Minibinder mutations against a sigma-70 region 4 domain protein

The starting design was an 83-residue helical minibinder that lay with its second and third helices against the target, an RNA polymerase sigma-70 region 4 domain-containing protein from Coriobacteriales. All structures and effects described here are model predictions, and none was tested experimentally.

Target: MSDGFLGATDARAWWSTVRAASRDLARMERAVGRMRAREGLRGAPVSGTGRSSGPRDANRATDARMDYEAACAPAMESARSLLGTADRLLWGDAGGGVAELLGATAASVVRLRHVDALPWSDVARSLSLSPSTCRQMEGVAMDLMDALGPGRVLDGNGCATEPMDI

Starting design: MKIIKILKELEEINKSKPESLEDVILILMVYNRNEELFLELVKGIKKEEDKEIKKEKAKRLWKFLELNAKENEKEFKEIIKKK

Modelled complex:
């Protein structure tokens, strides 16, 4: 009996952590991007103005960005690793994944809902399906992951099975 | 057949079924190597202790199968029409 999914209570709980990690990673990346934009301010160093800027201000911006990146590095790497696992669960790696077992549409529903964090209406619009159909596909994908566990989802065709009785 | 057992078990849980067994057989022909996957899904549904959640799981699996049956029916009819 599967009593959990990758350390979470079930697949849905695990995908909630994926959604949170995706948002956290995007936030950290935007912060770094804003800091890099300050480092790369247009033009030559501001000449002769009040005491607003100079080479030491540019160095301080670079130091601040590097300090932030260093402080965030473990969290960003953890989030990227989690998102990598999510991607492999959906699309596999040379086979397997939700896309192989249930079809690309079901995998896309889970991606759009839990990684891209879209509301159901946007998920539905993106796939030209009703929101009810999208919710049902997402539910079957979660049931699949709970029933098989992550390893069997990743294997795809390698799932242990009973012979067909014909 | 195990396929027929799966369908009967879902019918008992959900109290509904696709309009024809041919539709479901066409679904299973598409997922031929994944017959055992649907058996595992049904086993998971049967283990659910909450009767309302069990019904919802069975209902969404049934509707998933029904959707795929309708897509395969269109394709199948097009092939027959060309003959």

On binder helix 2, L37 and L41 met a hydrophobic patch formed by target L101, L144 and L148, and E40 made a salt bridge with target R152. On helix 3, K57 and R60 met target D143, K63 rested against target Q136, and F64 covered target L102 and V140. Each mutant was built from the working design, the best so far, and compared with it. Mutations always refer to the binder.

R33H changed a helix 2 arginine with no lasting target contact. Binding was predicted to be about on par, and the mutation was not kept. The histidine only grazed target A160 and P163, probably too lightly to matter.

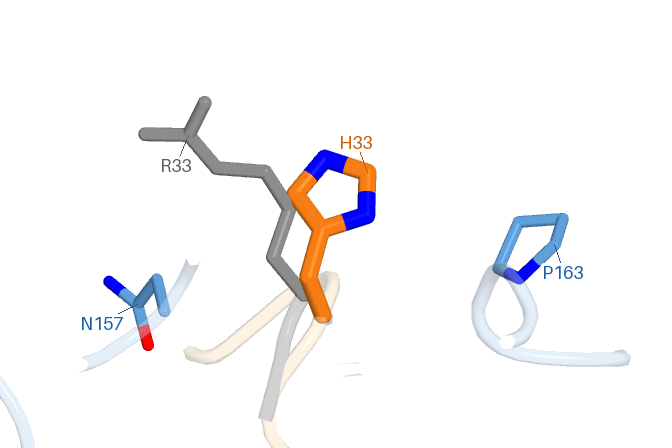
R33H near target N157 and P163, with the old side chain gray, the new one orange and target residues blue. Each close-up shows one of several predicted models, with close polar atoms joined by dashes; a bond that most other predictions lack is treated as absent in the text.

K63D and F64L replaced the helix 3 residues touching target Q136, L102 and V140. Predicted binding weakened sharply, and no reliable complex emerged. The smaller leucine may have covered the hydrophobic surface poorly, though the charge reversal could also have contributed.

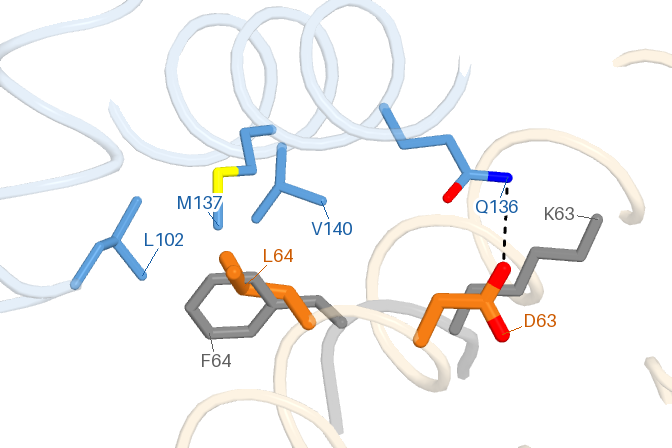
F64L and K63D with target L102, Q136, M137 and V140.

K57N and R60H changed both basic residues beside target D143; R60 had formed a salt bridge to it and lain along target Q136, G139 and V140. The model expected greatly diminished binding and could not place the binder with confidence. Two shorter, largely neutral side chains probably left the aspartate without a partner.

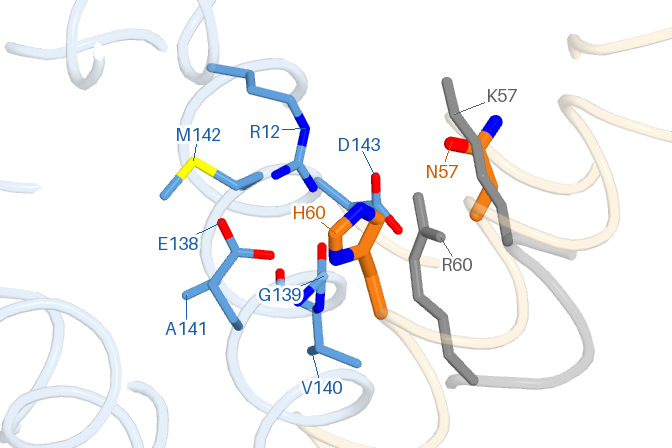
R60H and K57N laid onto the earlier pose, near target G139, V140 and D143.

E36L, E40Y, K43N and R60L altered two helix 2 residues without steady contacts and the two that paired with target R152 and D143. This mutant likely lost by a wide margin, and its pose was uncertain. Removing both salt bridges was a plausible cause.

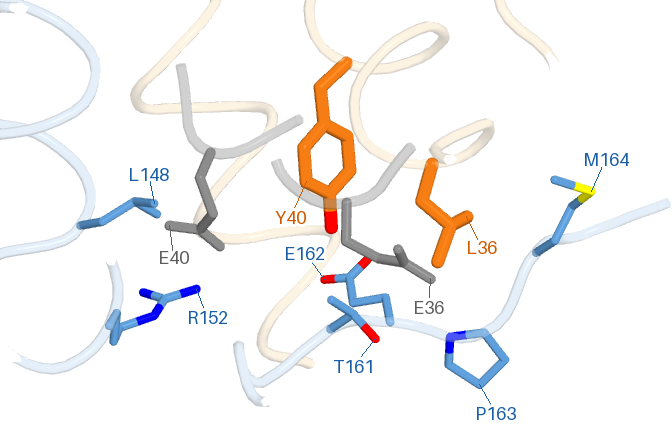
E40Y and E36L laid onto the earlier pose, near target L148, R152 and M164.

F38Y on helix 2 and K77L on helix 3 changed residues that did not consistently reach the target. They were thought to leave the binder about as able to bind, and were not kept. Neither made a stable contact, while binder R60 came near the like charge of target R12.

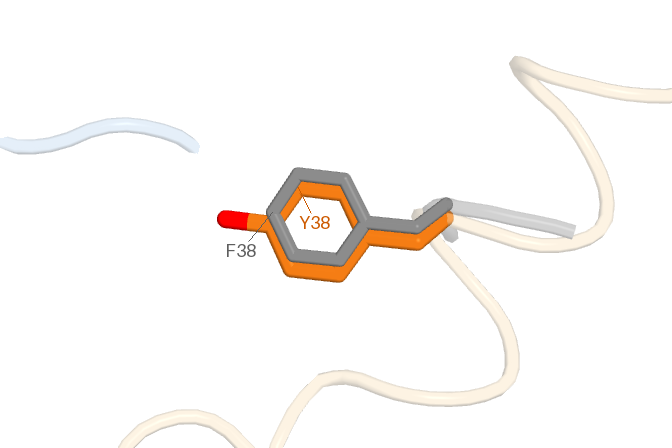
F38Y, with no target residue close enough to be drawn.

N32E and E40G replaced a residue skimming target M164 and the glutamate touching target L148 and R152. Binding was expected to fall steeply, and no dependable pose was found. Glycine cannot form the salt bridge and tends to destabilize helices, which could explain the loss, although N32E was not tested separately.

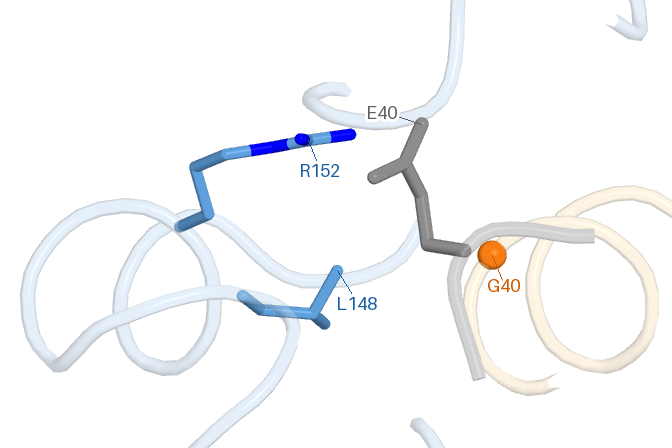
E40G with target L148 and R152.

E35M changed a helix 2 glutamate at the edge of target M164. The binder was predicted to be looser. The two methionines did pack together, so the contacts did not explain the loss.

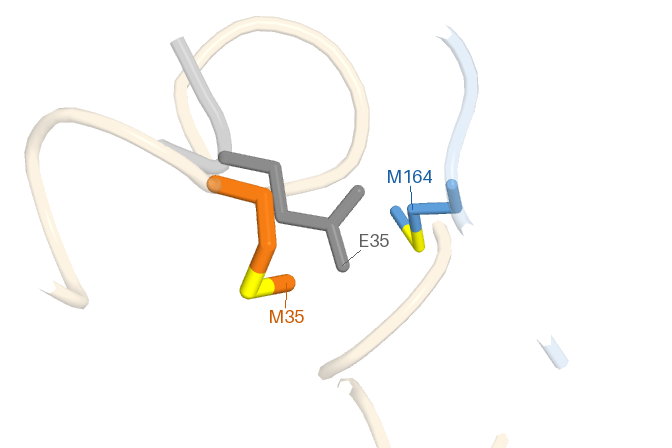
E35M with target M164.

F38Y came next on its own, adding a hydroxyl to a ring with no steady target contact. Predicted binding improved, and this became the working design. The pose shifted, but Y38 still had no regular partner, leaving the reason unclear.

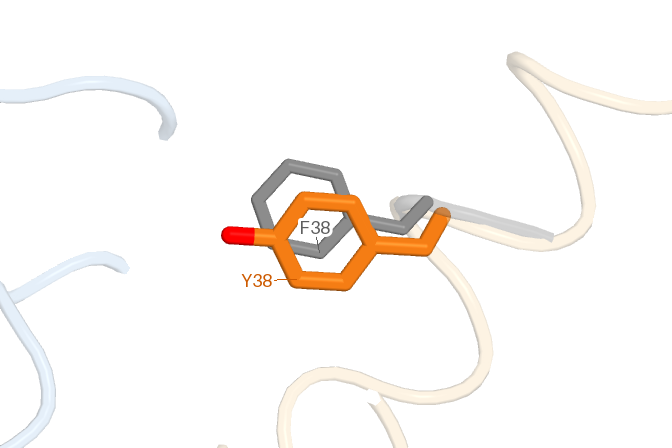
F38Y, with no target residue within drawing range.

N32K, L37A, K63N and K77L were made together. L37 had touched target L101 and L144, K63 had touched target Q136, and the other two had no lasting contacts. The model expected better binding, and all four were carried forward. The pose moved again, A37 retained only the L101 contact, and N63 hydrogen-bonded to Q136. The amide pairing or a closer fit around alanine may have helped, but no mutation could be credited individually.

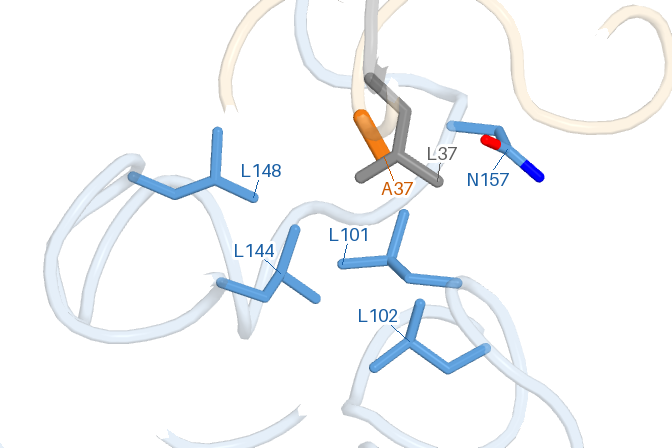
L37A with target L101, L144 and L148.

R60Y and F64Y replaced the arginine paired with target D143 and the ring lying over target L102, M137 and V140. The mutant likely lost heavily, with no trustworthy placement on the target. As with histidine and leucine at position 60, the missing salt bridge was a reasonable suspect.

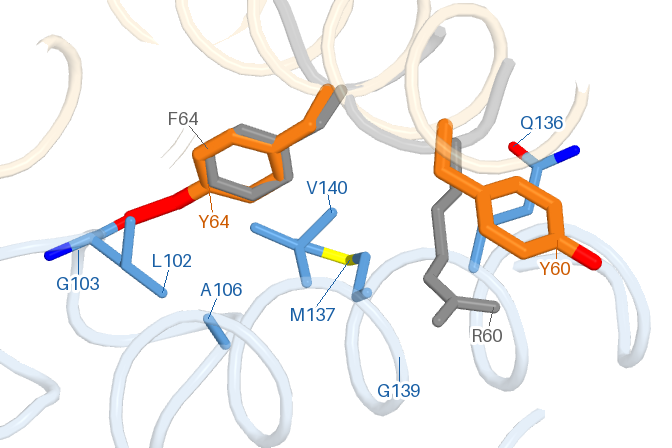
F64Y and R60Y with target L102, Q136, M137 and V140.

I6Y changed a helix 1 residue clear of the target, and L61F a helix 3 residue brushing target V140. The pair was thought to make the binder better able to bind, and joined the working design. Neither gained a contact, but binder K32 now met target M164 and Y38 hydrogen-bonded to the backbone of target L101, while F64 lost touch with target M137. The larger rings may have acted indirectly, by adjusting how the binder's helices sat.

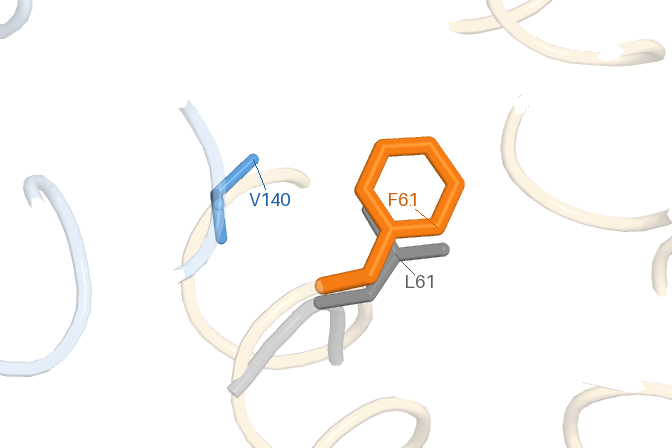
L61F with target V140.

N34K and N68Q lengthened residues in slight contact with the target, N34 at E100 and L101, and N68 at L102. Binding was expected to decrease, and both were dropped. K34 hydrogen-bonded to the E100 backbone and Q68 stayed marginal, so the contacts offered no clear cause.

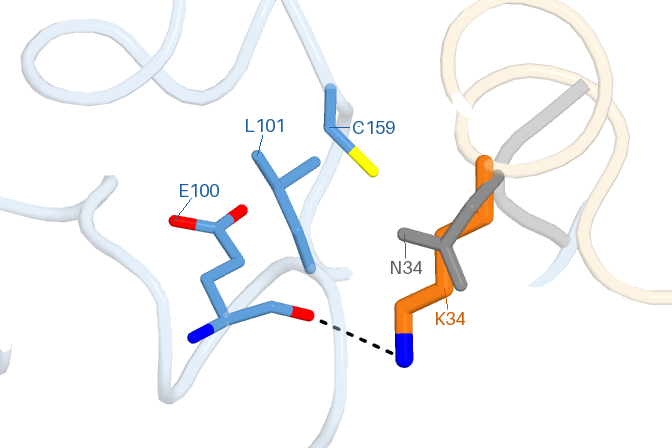
N34K with target E100, L101 and C159.

M29L, R33K, A37Y and W62Y followed. M29 had rested on target M164 and A37 on target L148, while the others made no steady contact. The binder was predicted to be looser. Y37 reached target L101 and hydrogen-bonded to the backbone of target G156 and N157, but L29 lost M164, and binder E40 lost its salt bridge to R152. Those losses may have outweighed the gains.

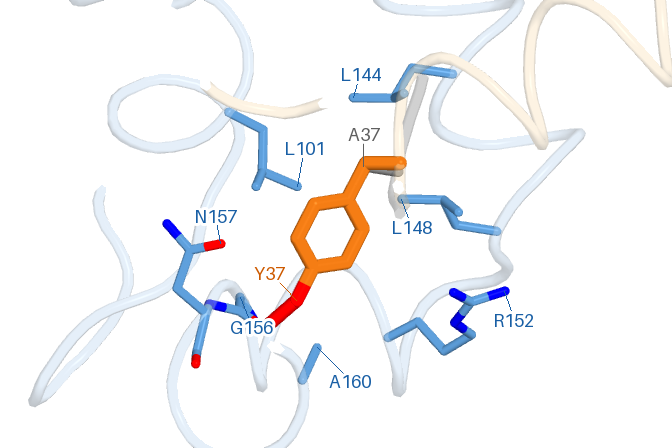
A37Y with target L101, L148, R152, G156 and N157.

K32P, E36G, K57N and F64Y changed residues touching, respectively, target M164, R152 and C159 (lightly), D143, and L102 and V140. Predicted binding weakened greatly. In a shifted pose, Y64 and binder N34 gained hydrogen bonds to the target backbone, but P32 left M164, N57 hardly reached D143, and binder Y38 lost its hold on target L101 and L102. Proline and glycine may also have unsettled helix 2.

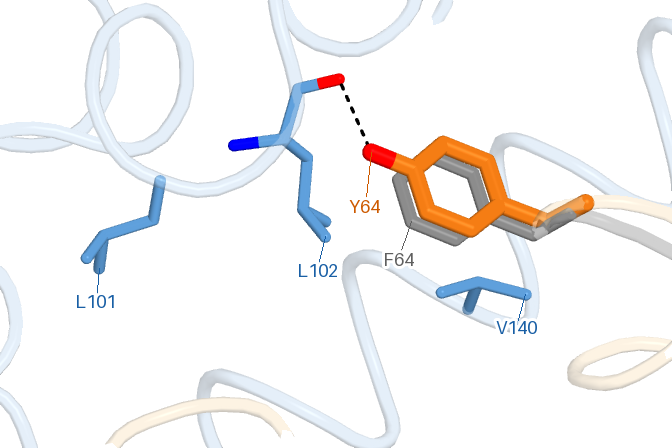
F64Y with target L101, L102 and V140.

V24E, A37Y, N68Q and E73K changed the alanine against target L148, the asparagine grazing target L102, and two residues off the interface. The model expected essentially unaltered binding, so the working design stayed. Y37 again reached target L101, G156 and N157, and the salt bridge between binder E40 and target R152 again disappeared, as did K32's contact with target M164. The tyrosine seemed to trade existing contacts for new ones.

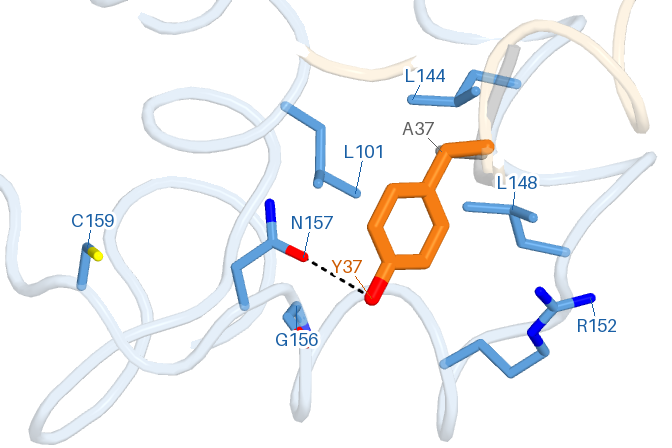
A37Y with target L101, L148, R152 and G156.

N34K alone replaced the asparagine lightly touching target E100 and L101. It likely lost by a large margin. The lysine lay against L101, and a long, charged side chain may have suited that hydrophobic edge poorly.

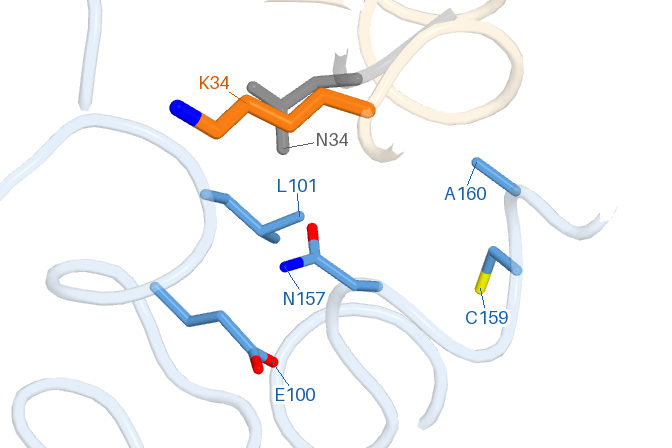
N34K with target E100, L101, N157 and C159.

N14A, at a helix 1 position without steady target contact, was then combined with N34K, at the residue beside target E100 and L101. The pair was thought to leave the binder less able to bind and was not kept. K34 again lay against L101, and A14 gained no contact. Every mutant carrying N34K had lost, pointing to the lysine, though the contacts did not explain why the losses differed in size.

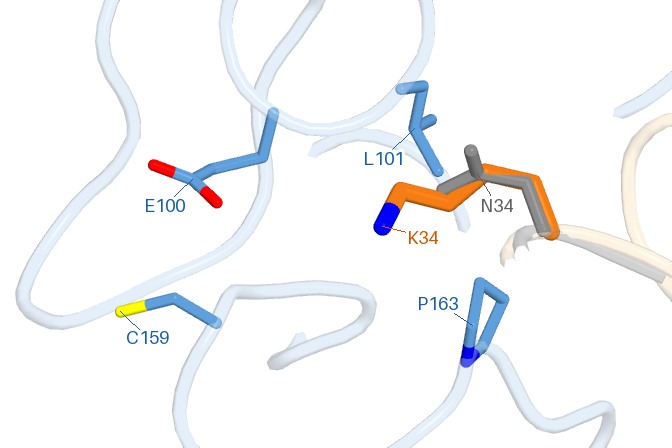
N34K with target E100, L101, C159 and P163.

The best design carried I6Y, N32K, L37A, F38Y, L61F, K63N and K77L. It had a confidently modelled interface and was predicted to bind far better than the starting design.

Final design: MKIIKYLKELEEINKSKPESLEDVILILMVYKRNEEAYLELVKGIKKEEDKEIKKEKAKRFWNFLELNAKENEKEFLEIIKKK

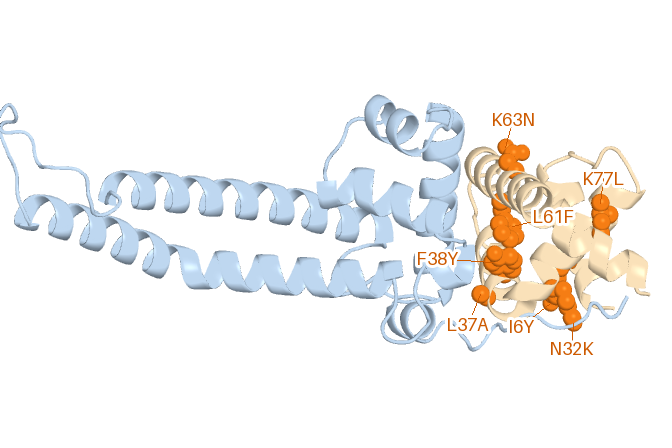
The final complex, with the target pale blue, the binder pale orange and the side chains that differ from the start as orange spheres.

The predictions favored a hydrophobic center flanked by complementary charges. Binder F64, L41 and L67 covered target L102, V140, L144 and M137, with a small A37 against target L148. Basic K57 and R60 faced target D143, and acidic E40 faced target R152. Every mutant that replaced E40, K57, R60 or F64 fared far worse, although each also carried other mutations.

Around that center, the predictions favored tyrosine at binder position 38, which ultimately bonded to the target L101 backbone. The best design also had an amide at 63 for target Q136 and long side chains at 29 and 32 for target M164. They argued against lysine at 34, methionine at 35 and, less directly, glycine or proline in helix 2. Tyrosine at 37 showed no advantage, and extra contacts alone did not ensure better predicted binding.